Student: What is the target, and where does the binder sit?

Tutor: It is a DUF4890 domain-containing protein from Bacteroidota. The site is mostly helical, mixing aromatic residues and leucines with many lysines. Structures and binding effects here are computed, not measured, and may be mistaken.

Student: The target sequence is: MKNTIILALFILFTAAIPAKAQNKKLNAEQKTELKQRFEDYRARLNLNPIQATEVRAIDSAYLMGLAELKKSSSGKFAKLKKFKGISADRDKKMKGVLNDTQYKQYLEFKEEMKQELKEMNQKQ

The starting minibinder is: PSRAERRRARAAAGMSEDEVEDEEIIEAAKDPDTELALRLFVAFLRSPSPEESLRLAFGLMMVADPLEGVLA

Folding the sequences together gives this model.
């Protein structure tokens, strides 16, 4: 069995190439697809400017925490324990920044992403 | 069989410590959603490039809820 989770996530970020000019624009669009995913996610939440700054800071801290964790010499179980903390901290901070309606949209977006990955994995 | 027993059997079968740890982590999953998150996590740890690592990290941000019950 191939590693379908990596393939599915890769498809999620590289699917549906636009019909525009192909060469250097295609490569630039592939490089910016991840930025577009972050923008779509944040746009879904209808953030005011203060919330937008706070959400970016929360997510930046999450990503930096993961990068530091990956580089550390800790064993994988120790890294998993740290990841649980990083994930729980992010959810707590997001719950504190978002109002109830925004938090529901946040959970709905996450569920949609999860279902997309499951559907891609199941087609294997 | 206990986790310790499975670990010893896998070592006796010639699996690398890295492969054994990945499987032990994934086996901690109590449901398919947690399994997906743990598979993304081990893939993130193994990812060879910064771009792939960031894509997997975004995936983790979206699908890995607080993993209560994993390593409880």
């Amino acid at each position: 069995m191939k590693n379908t989770i990596i393939l599915a996530l890769f498809i999620l970020f590289t699917a549906a190439i636009p019909a525009k000019a192909q060469n250097k624009k295609l490569n630039a669009e592939q490089k910016t697809e991840l930025k577009q995913r972050f923008e779509d996610y944040r746009a879904r939440l209808n953030l005011n400017p203060i919330q937008a700054t706070e959400v970016r800071a929360i997510d930046s801290a999450y990503l930096m925490g993961l990068a530091e964790l990956k580089k550390s010499s800790s064993g994988k179980f120790a890294k998993l324990k740290k990841f649980k903390g990083i994930s729980a901290d992010r959810d707590k901070k997001m719950k504190g920044v978002l109002n109830d309606t925004q938090y529901k949209q946040y959970l709905e977006f996450k569920e949609e992403m999860k279902q997309e990955l499951k559907e891609m994995n199941q087609k294997q | 069989p206990s986790r310790a027993e499975r670990r010893r059997a896998r070592a006796a079968a010639g699996m690398s410590e890295d492969e054994v740890e990945d499987e032990e982590i994934i086996e901690a999953a109590k449901d398919p959603d947690t399994e997906l998150a743990l598979r993304l996590f081990v893939a993130f740890l193994r990812s060879p490039s910064p771009e792939e690592s960031l894509r997997l990290a975004f995936g983790l941000m979206m699908v890995a809820d607080p993993l209560e019950g994993v390593l409880a």

Substitutions are always in the binder, and named residues are the target's unless marked otherwise. We begin with E24V/E52L/L54F. Position 24 grazes Phe77, 52 grazes Ile6, and 54 rests on Leu34 and Leu63. What happens?

Tutor: Predicted binding is essentially unchanged, so the start remains the reference, the best design so far, on which each round builds. The valine meets Phe77 while the phenylalanine loses Leu63, perhaps an even trade.

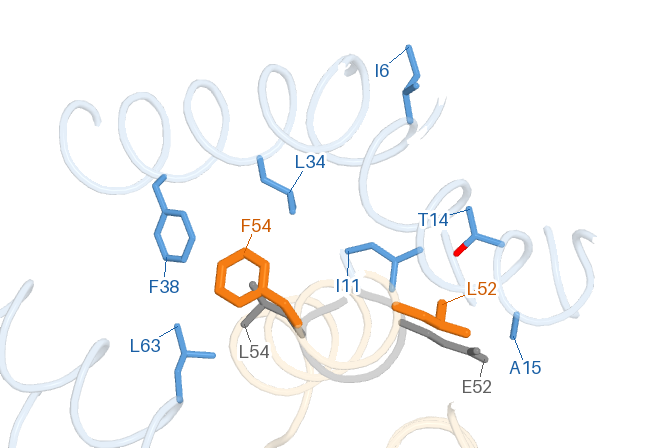
L54F and E52L with target Ile6, Leu34 and Leu63; old side chains are gray, new ones orange and target residues blue. Only one of the repeated predictions is pictured each time, with dashes for its possible hydrogen bonds; the description keeps to bonds found in a majority of the models.

Student: What about L45V/R55Y/V63Q? Position 45 touches Lys76 and Lys79, 55 touches Phe13, and 63 touches Lys114.

Tutor: Predicted affinity is far lower. The tyrosine finds new partners, including Gln30, but the valine loses Lys79 and the glutamine puts a polar group against Lys114. Poorer hydrophobic packing may contribute.

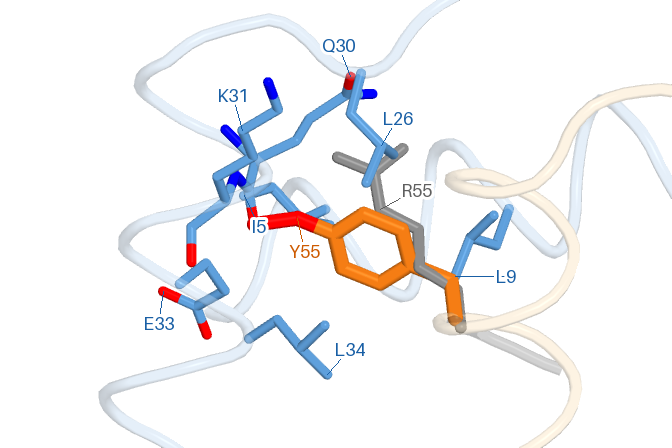
R55Y with target Ile5, Leu9, Leu26 and Gln30.

Student: And R39W/R55S/L56V, where the old residues contact Ile5, Phe13 and Leu9, respectively?

Tutor: It ranks much lower. The binder shifts, the tryptophan moves to Lys24 and Leu26, and the smaller residues make little contact. Rearrangement may explain the loss, but no single substitution can be blamed.

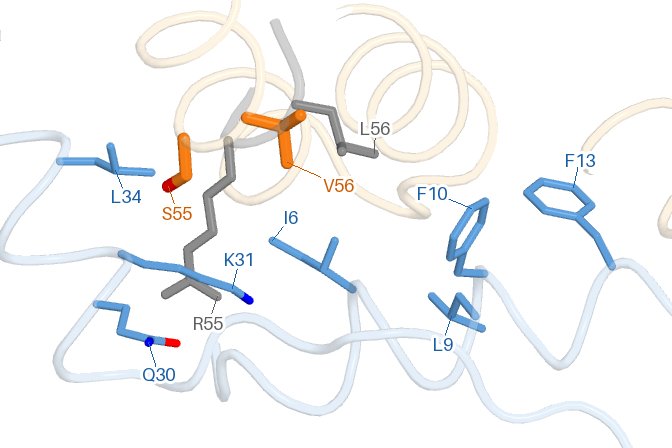
R55S and L56V with target Leu9, Phe13 and Leu34.

Student: E27D/A28L/E68D changes three residues without lasting contacts. Does that matter?

Tutor: Predicted binding is improved, making this the reference. The leucine covers Phe77, which binder Leu71 releases, while the aspartates contribute little contact. Covering that aromatic ring is the likeliest benefit, though it is not tested alone.

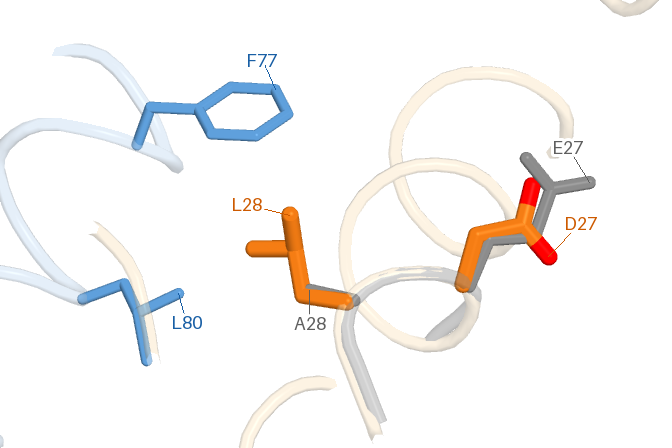
A28L and E27D with target Phe77 and Leu80.

Student: How does G59A/V63I/P66A fare? Position 59 brushes Leu9, 63 lies against Met113 and Lys114, and 66 brushes Ser87.

Tutor: It ranks higher, and all three carry forward. Binder Ala59 reaches Leu117, the isoleucine keeps Lys114, and position 66 has no stable partner. Alanine suits helices better than glycine or proline, which may also help.

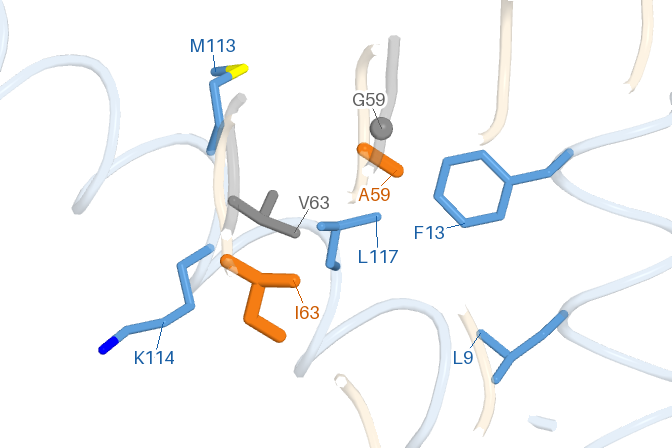
V63I and G59A with target Met113, Lys114 and Leu117.

Student: In L54M/L56I, position 54 starts on Leu34 and Leu63, while 56 now lacks a partner. What follows?

Tutor: Predicted affinity is about level, so the reference stays. Methionine swaps Leu34 for Ala67 and isoleucine remains unengaged, suggesting equivalent packing.

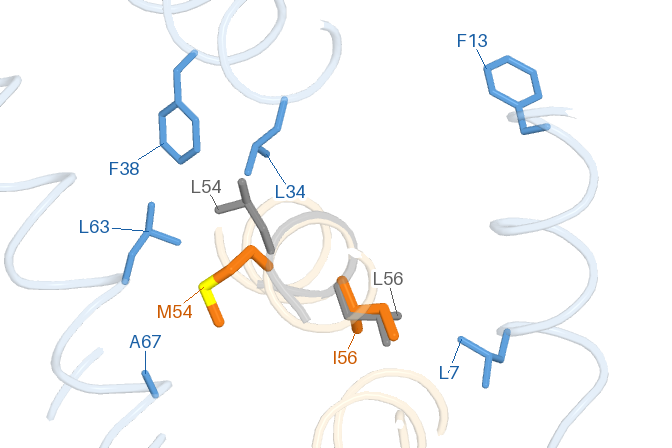
L54M and L56I with target Leu34, Leu63 and Ala67.

Student: What of L40Y/R55N? Position 40 skims Leu117, and 55 now rests on Thr14.

Tutor: It ranks about the same and is not kept. In a shifted pose, tyrosine meets Lys24 and Leu117, and asparagine meets Lys31. Losses elsewhere, including binder Leu36 leaving Leu117, may cancel those gains.

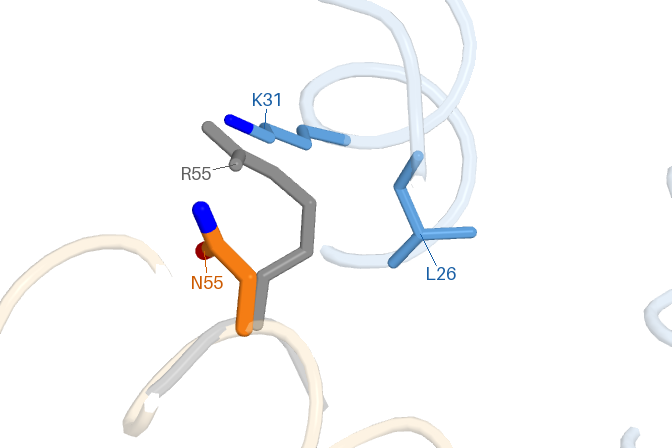
R55N with target Leu26 and Lys31, the old binder overlaid on the new pose.

Student: Next is D33Y/F58V/L60W. Position 33 forms a salt bridge with Lys118, 58 contacts Arg37 and Phe38, and 60 contacts Phe83.

Tutor: Predicted binding is greatly reduced. Tyrosine still touches Lys118 but cannot pair with its charge, valine trades Arg37 for Leu34, and tryptophan stays on Phe83. Losing the salt bridge and the ring at 58 could both hurt.

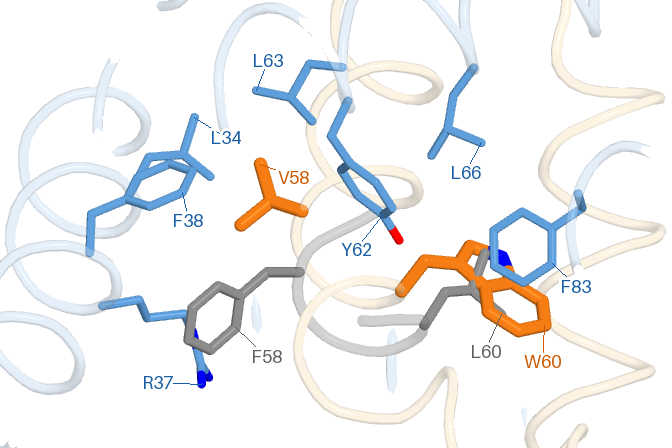
F58V and L60W with target Arg37, Phe38 and Phe83.

Student: And I25V/R39K? Position 25 touches Lys76, Phe77 and Leu80, and 39 touches Lys2 and Ile6.

Tutor: The reference stands, with predicted binding about unchanged. The shorter valine loses Leu80 and the lysine disengages, so those contacts appear dispensable.

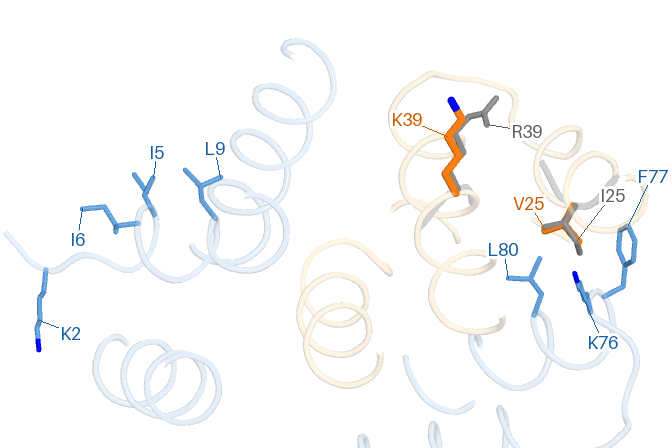
I25V and R39K with target Lys2, Ile6, Phe77 and Leu80.

Student: L28Q/R55I/I63V replaces residues lying on Phe77, Thr14 and Lys114, respectively. How does it rank?

Tutor: Alongside the reference, which stays. Glutamine keeps Phe77 and valine keeps Lys114, which may explain the tolerance. Isoleucine moves to Lys31, Leu34 and Lys35.

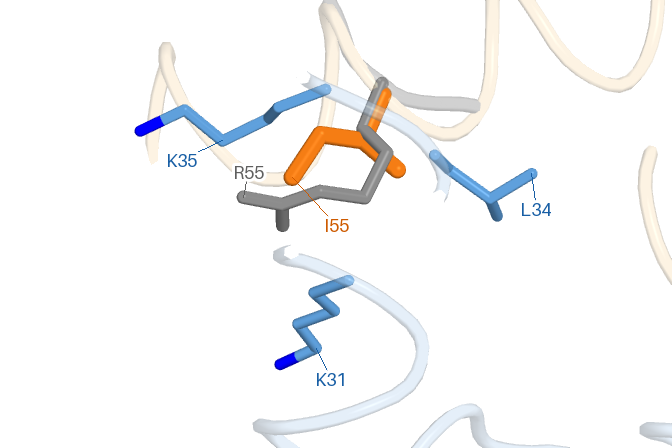
R55I with target Lys31, Leu34 and Lys35, the old binder overlaid on the new pose.

Student: What about E51G/R55V/L71I? Position 51 grazes Asn27, 55 contacts Thr14, and 71 contacts Leu80.

Tutor: Predicted affinity is similar, and nothing carries forward. The binder shifts, with valine on Lys31 and Leu34, perhaps offsetting the contacts lost at 51 and 71.

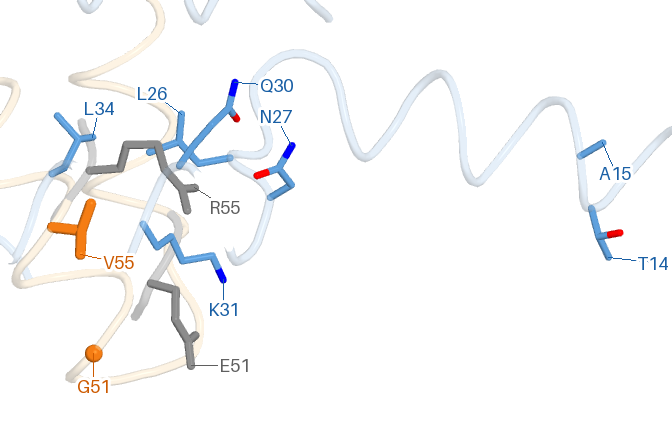
R55V and E51G with target Asn27, Lys31 and Leu34.

Student: In F41D/L71N, the old phenylalanine sits against Lys79, Leu80 and Phe83, and the leucine against Leu80. What is predicted?

Tutor: It ranks far lower. The binder cannot be placed reliably, so its new contacts are unknown. Plausibly, charged and polar side chains suit this hydrophobic patch poorly.

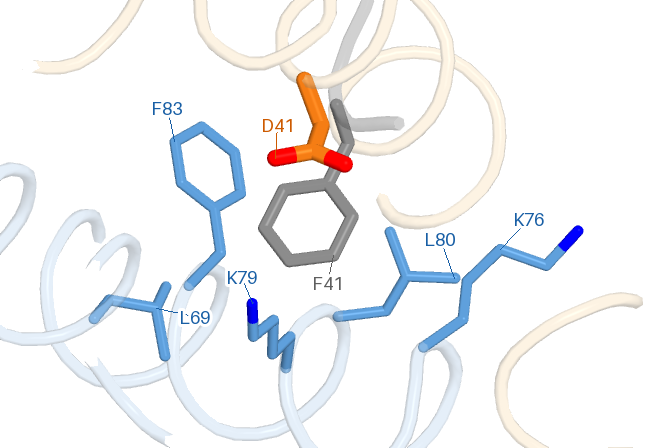
F41D with target Lys79, Leu80 and Phe83.

Student: And L36F/R55I/I63V? Position 36 touches Leu117, Lys118 and Asn121, 55 touches Thr14, and 63 touches Lys114.

Tutor: Predicted binding holds steady, as does the reference. Phenylalanine and valine keep the same partners, suggesting some freedom in size. Isoleucine gains Leu26, Lys31 and Leu34 without evident benefit.

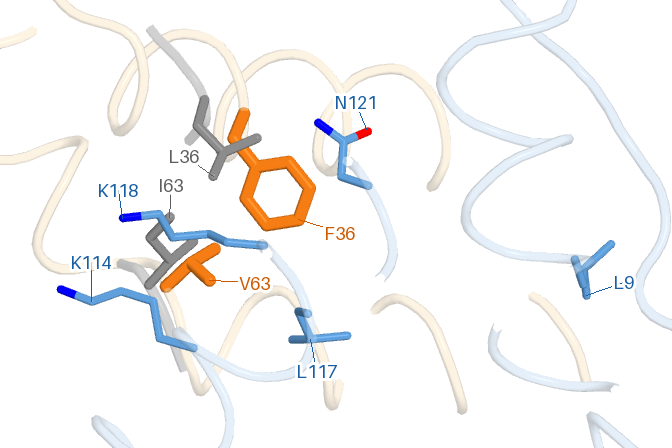
L36F and I63V with target Lys114, Leu117, Lys118 and Asn121.

Student: How about E51S/D65N? Position 51 brushes Asn27, and 65 pairs with Lys110 but lies near the like-charged Asp91.

Tutor: It ranks roughly level and is set aside. Serine hydrogen-bonds to Gln30. Asparagine removes both an attraction and a repulsion, which may balance.

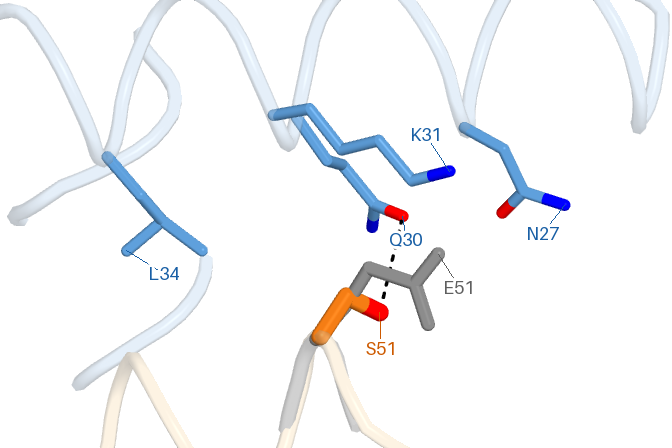
E51S with target Asn27 and Gln30.

Student: Consider D22P/M61A/L71F. Position 22 pairs with Lys76, 61 nestles among Phe38, Tyr41, Tyr62 and Arg90, and 71 touches Leu80.

Tutor: Much lower predicted affinity results. Alanine retains only Tyr62, and binder positions 18, 21 and 22 lose polar bonds to Lys76, although phenylalanine adds Lys81. An emptied pocket and a proline-disturbed helix are both plausible causes.

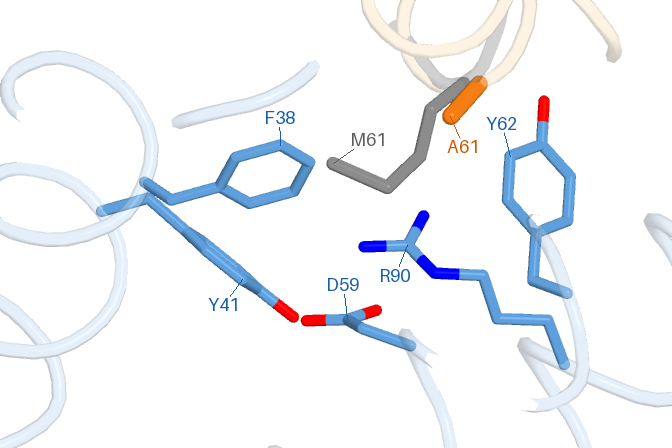
M61A with target Phe38, Tyr41, Tyr62 and Arg90.

Student: What does V20I/E51L do? Position 20 has no regular partner, and 51 only skims Asn27.

Tutor: Predicted affinity is higher, and this becomes the reference. Leucine lies along Asn27, Gln30 and Lys31, while isoleucine stays unengaged. Packing against the carbon portions of those polar side chains probably helps, though the round does not separate the two substitutions.

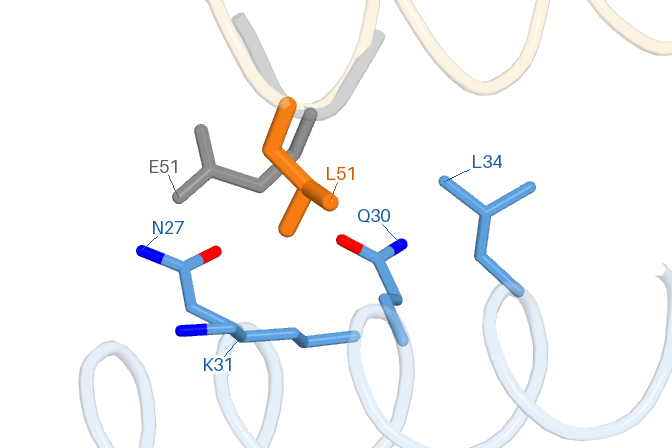
E51L with target Asn27, Gln30 and Lys31.

Student: And D18T/E21D/F44V? Position 18 forms a salt bridge with Lys76, 21 hydrogen-bonds to that lysine's backbone, and 44 rests on Leu66 and Lys70.

Tutor: Predicted binding is reduced. Positions 18 and 21 both release Lys76. Valine keeps Leu66 and a backbone hydrogen bond to Lys70 but no longer lies against that lysine. The shorter side chains seem to lack reach.

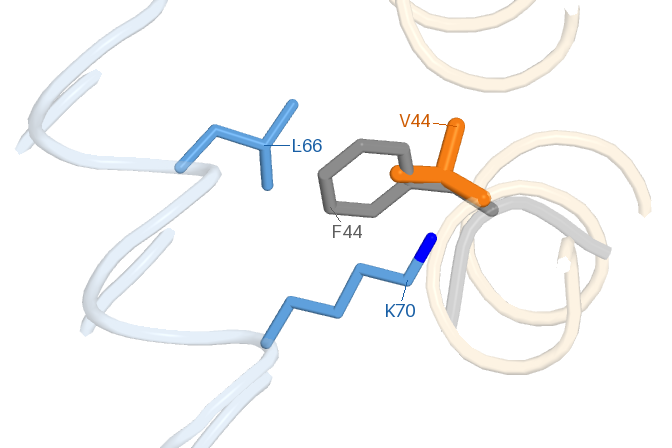
F44V with target Leu66 and Lys70.

Student: Which design is best overall?

Tutor: The one carrying V20I/E27D/A28L/E51L/G59A/V63I/P66A/E68D. It ranks far higher than the start, with a confidently predicted interface.

Its sequence is: PSRAERRRARAAAGMSEDEIEDEEIIDLAKDPDTELALRLFVAFLRSPSPLESLRLAFALMMIADALDGVLA

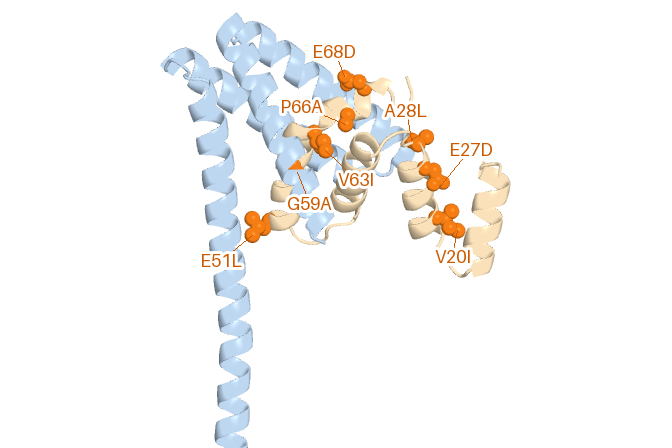
The final complex, with the target pale blue, the binder pale orange and side chains that differ from the start as orange spheres.

Student: So what does this target want from a binder?

Tutor: The predictions favor a hydrophobic center with acidic edges, though every round combines substitutions, so individual roles are inferred. Large nonpolar side chains appear to carry the center: binder Phe41 on Leu80 and Phe83, binder Phe44 on Leu66 and Lys70, and binder Phe58 and Met61 around Phe38 and Tyr41. At the edges, acids at binder positions 18, 21 and 22 hold Lys76, and one at 33 pairs with Lys114 and Lys118.

Predicted gains accompany leucines at binder positions 28 and 51 and alanines at 59 and 66. Positions 36, 54 and 63 accept similar hydrophobic residues, and 55 tolerates several replacements, although extra contacts there bring no clear gain. The predictions argue against shrinking the central side chains, putting charge on the Leu80 and Phe83 patch, introducing proline into the helix facing Lys76, or removing the acids that hold Lys76 and Lys118.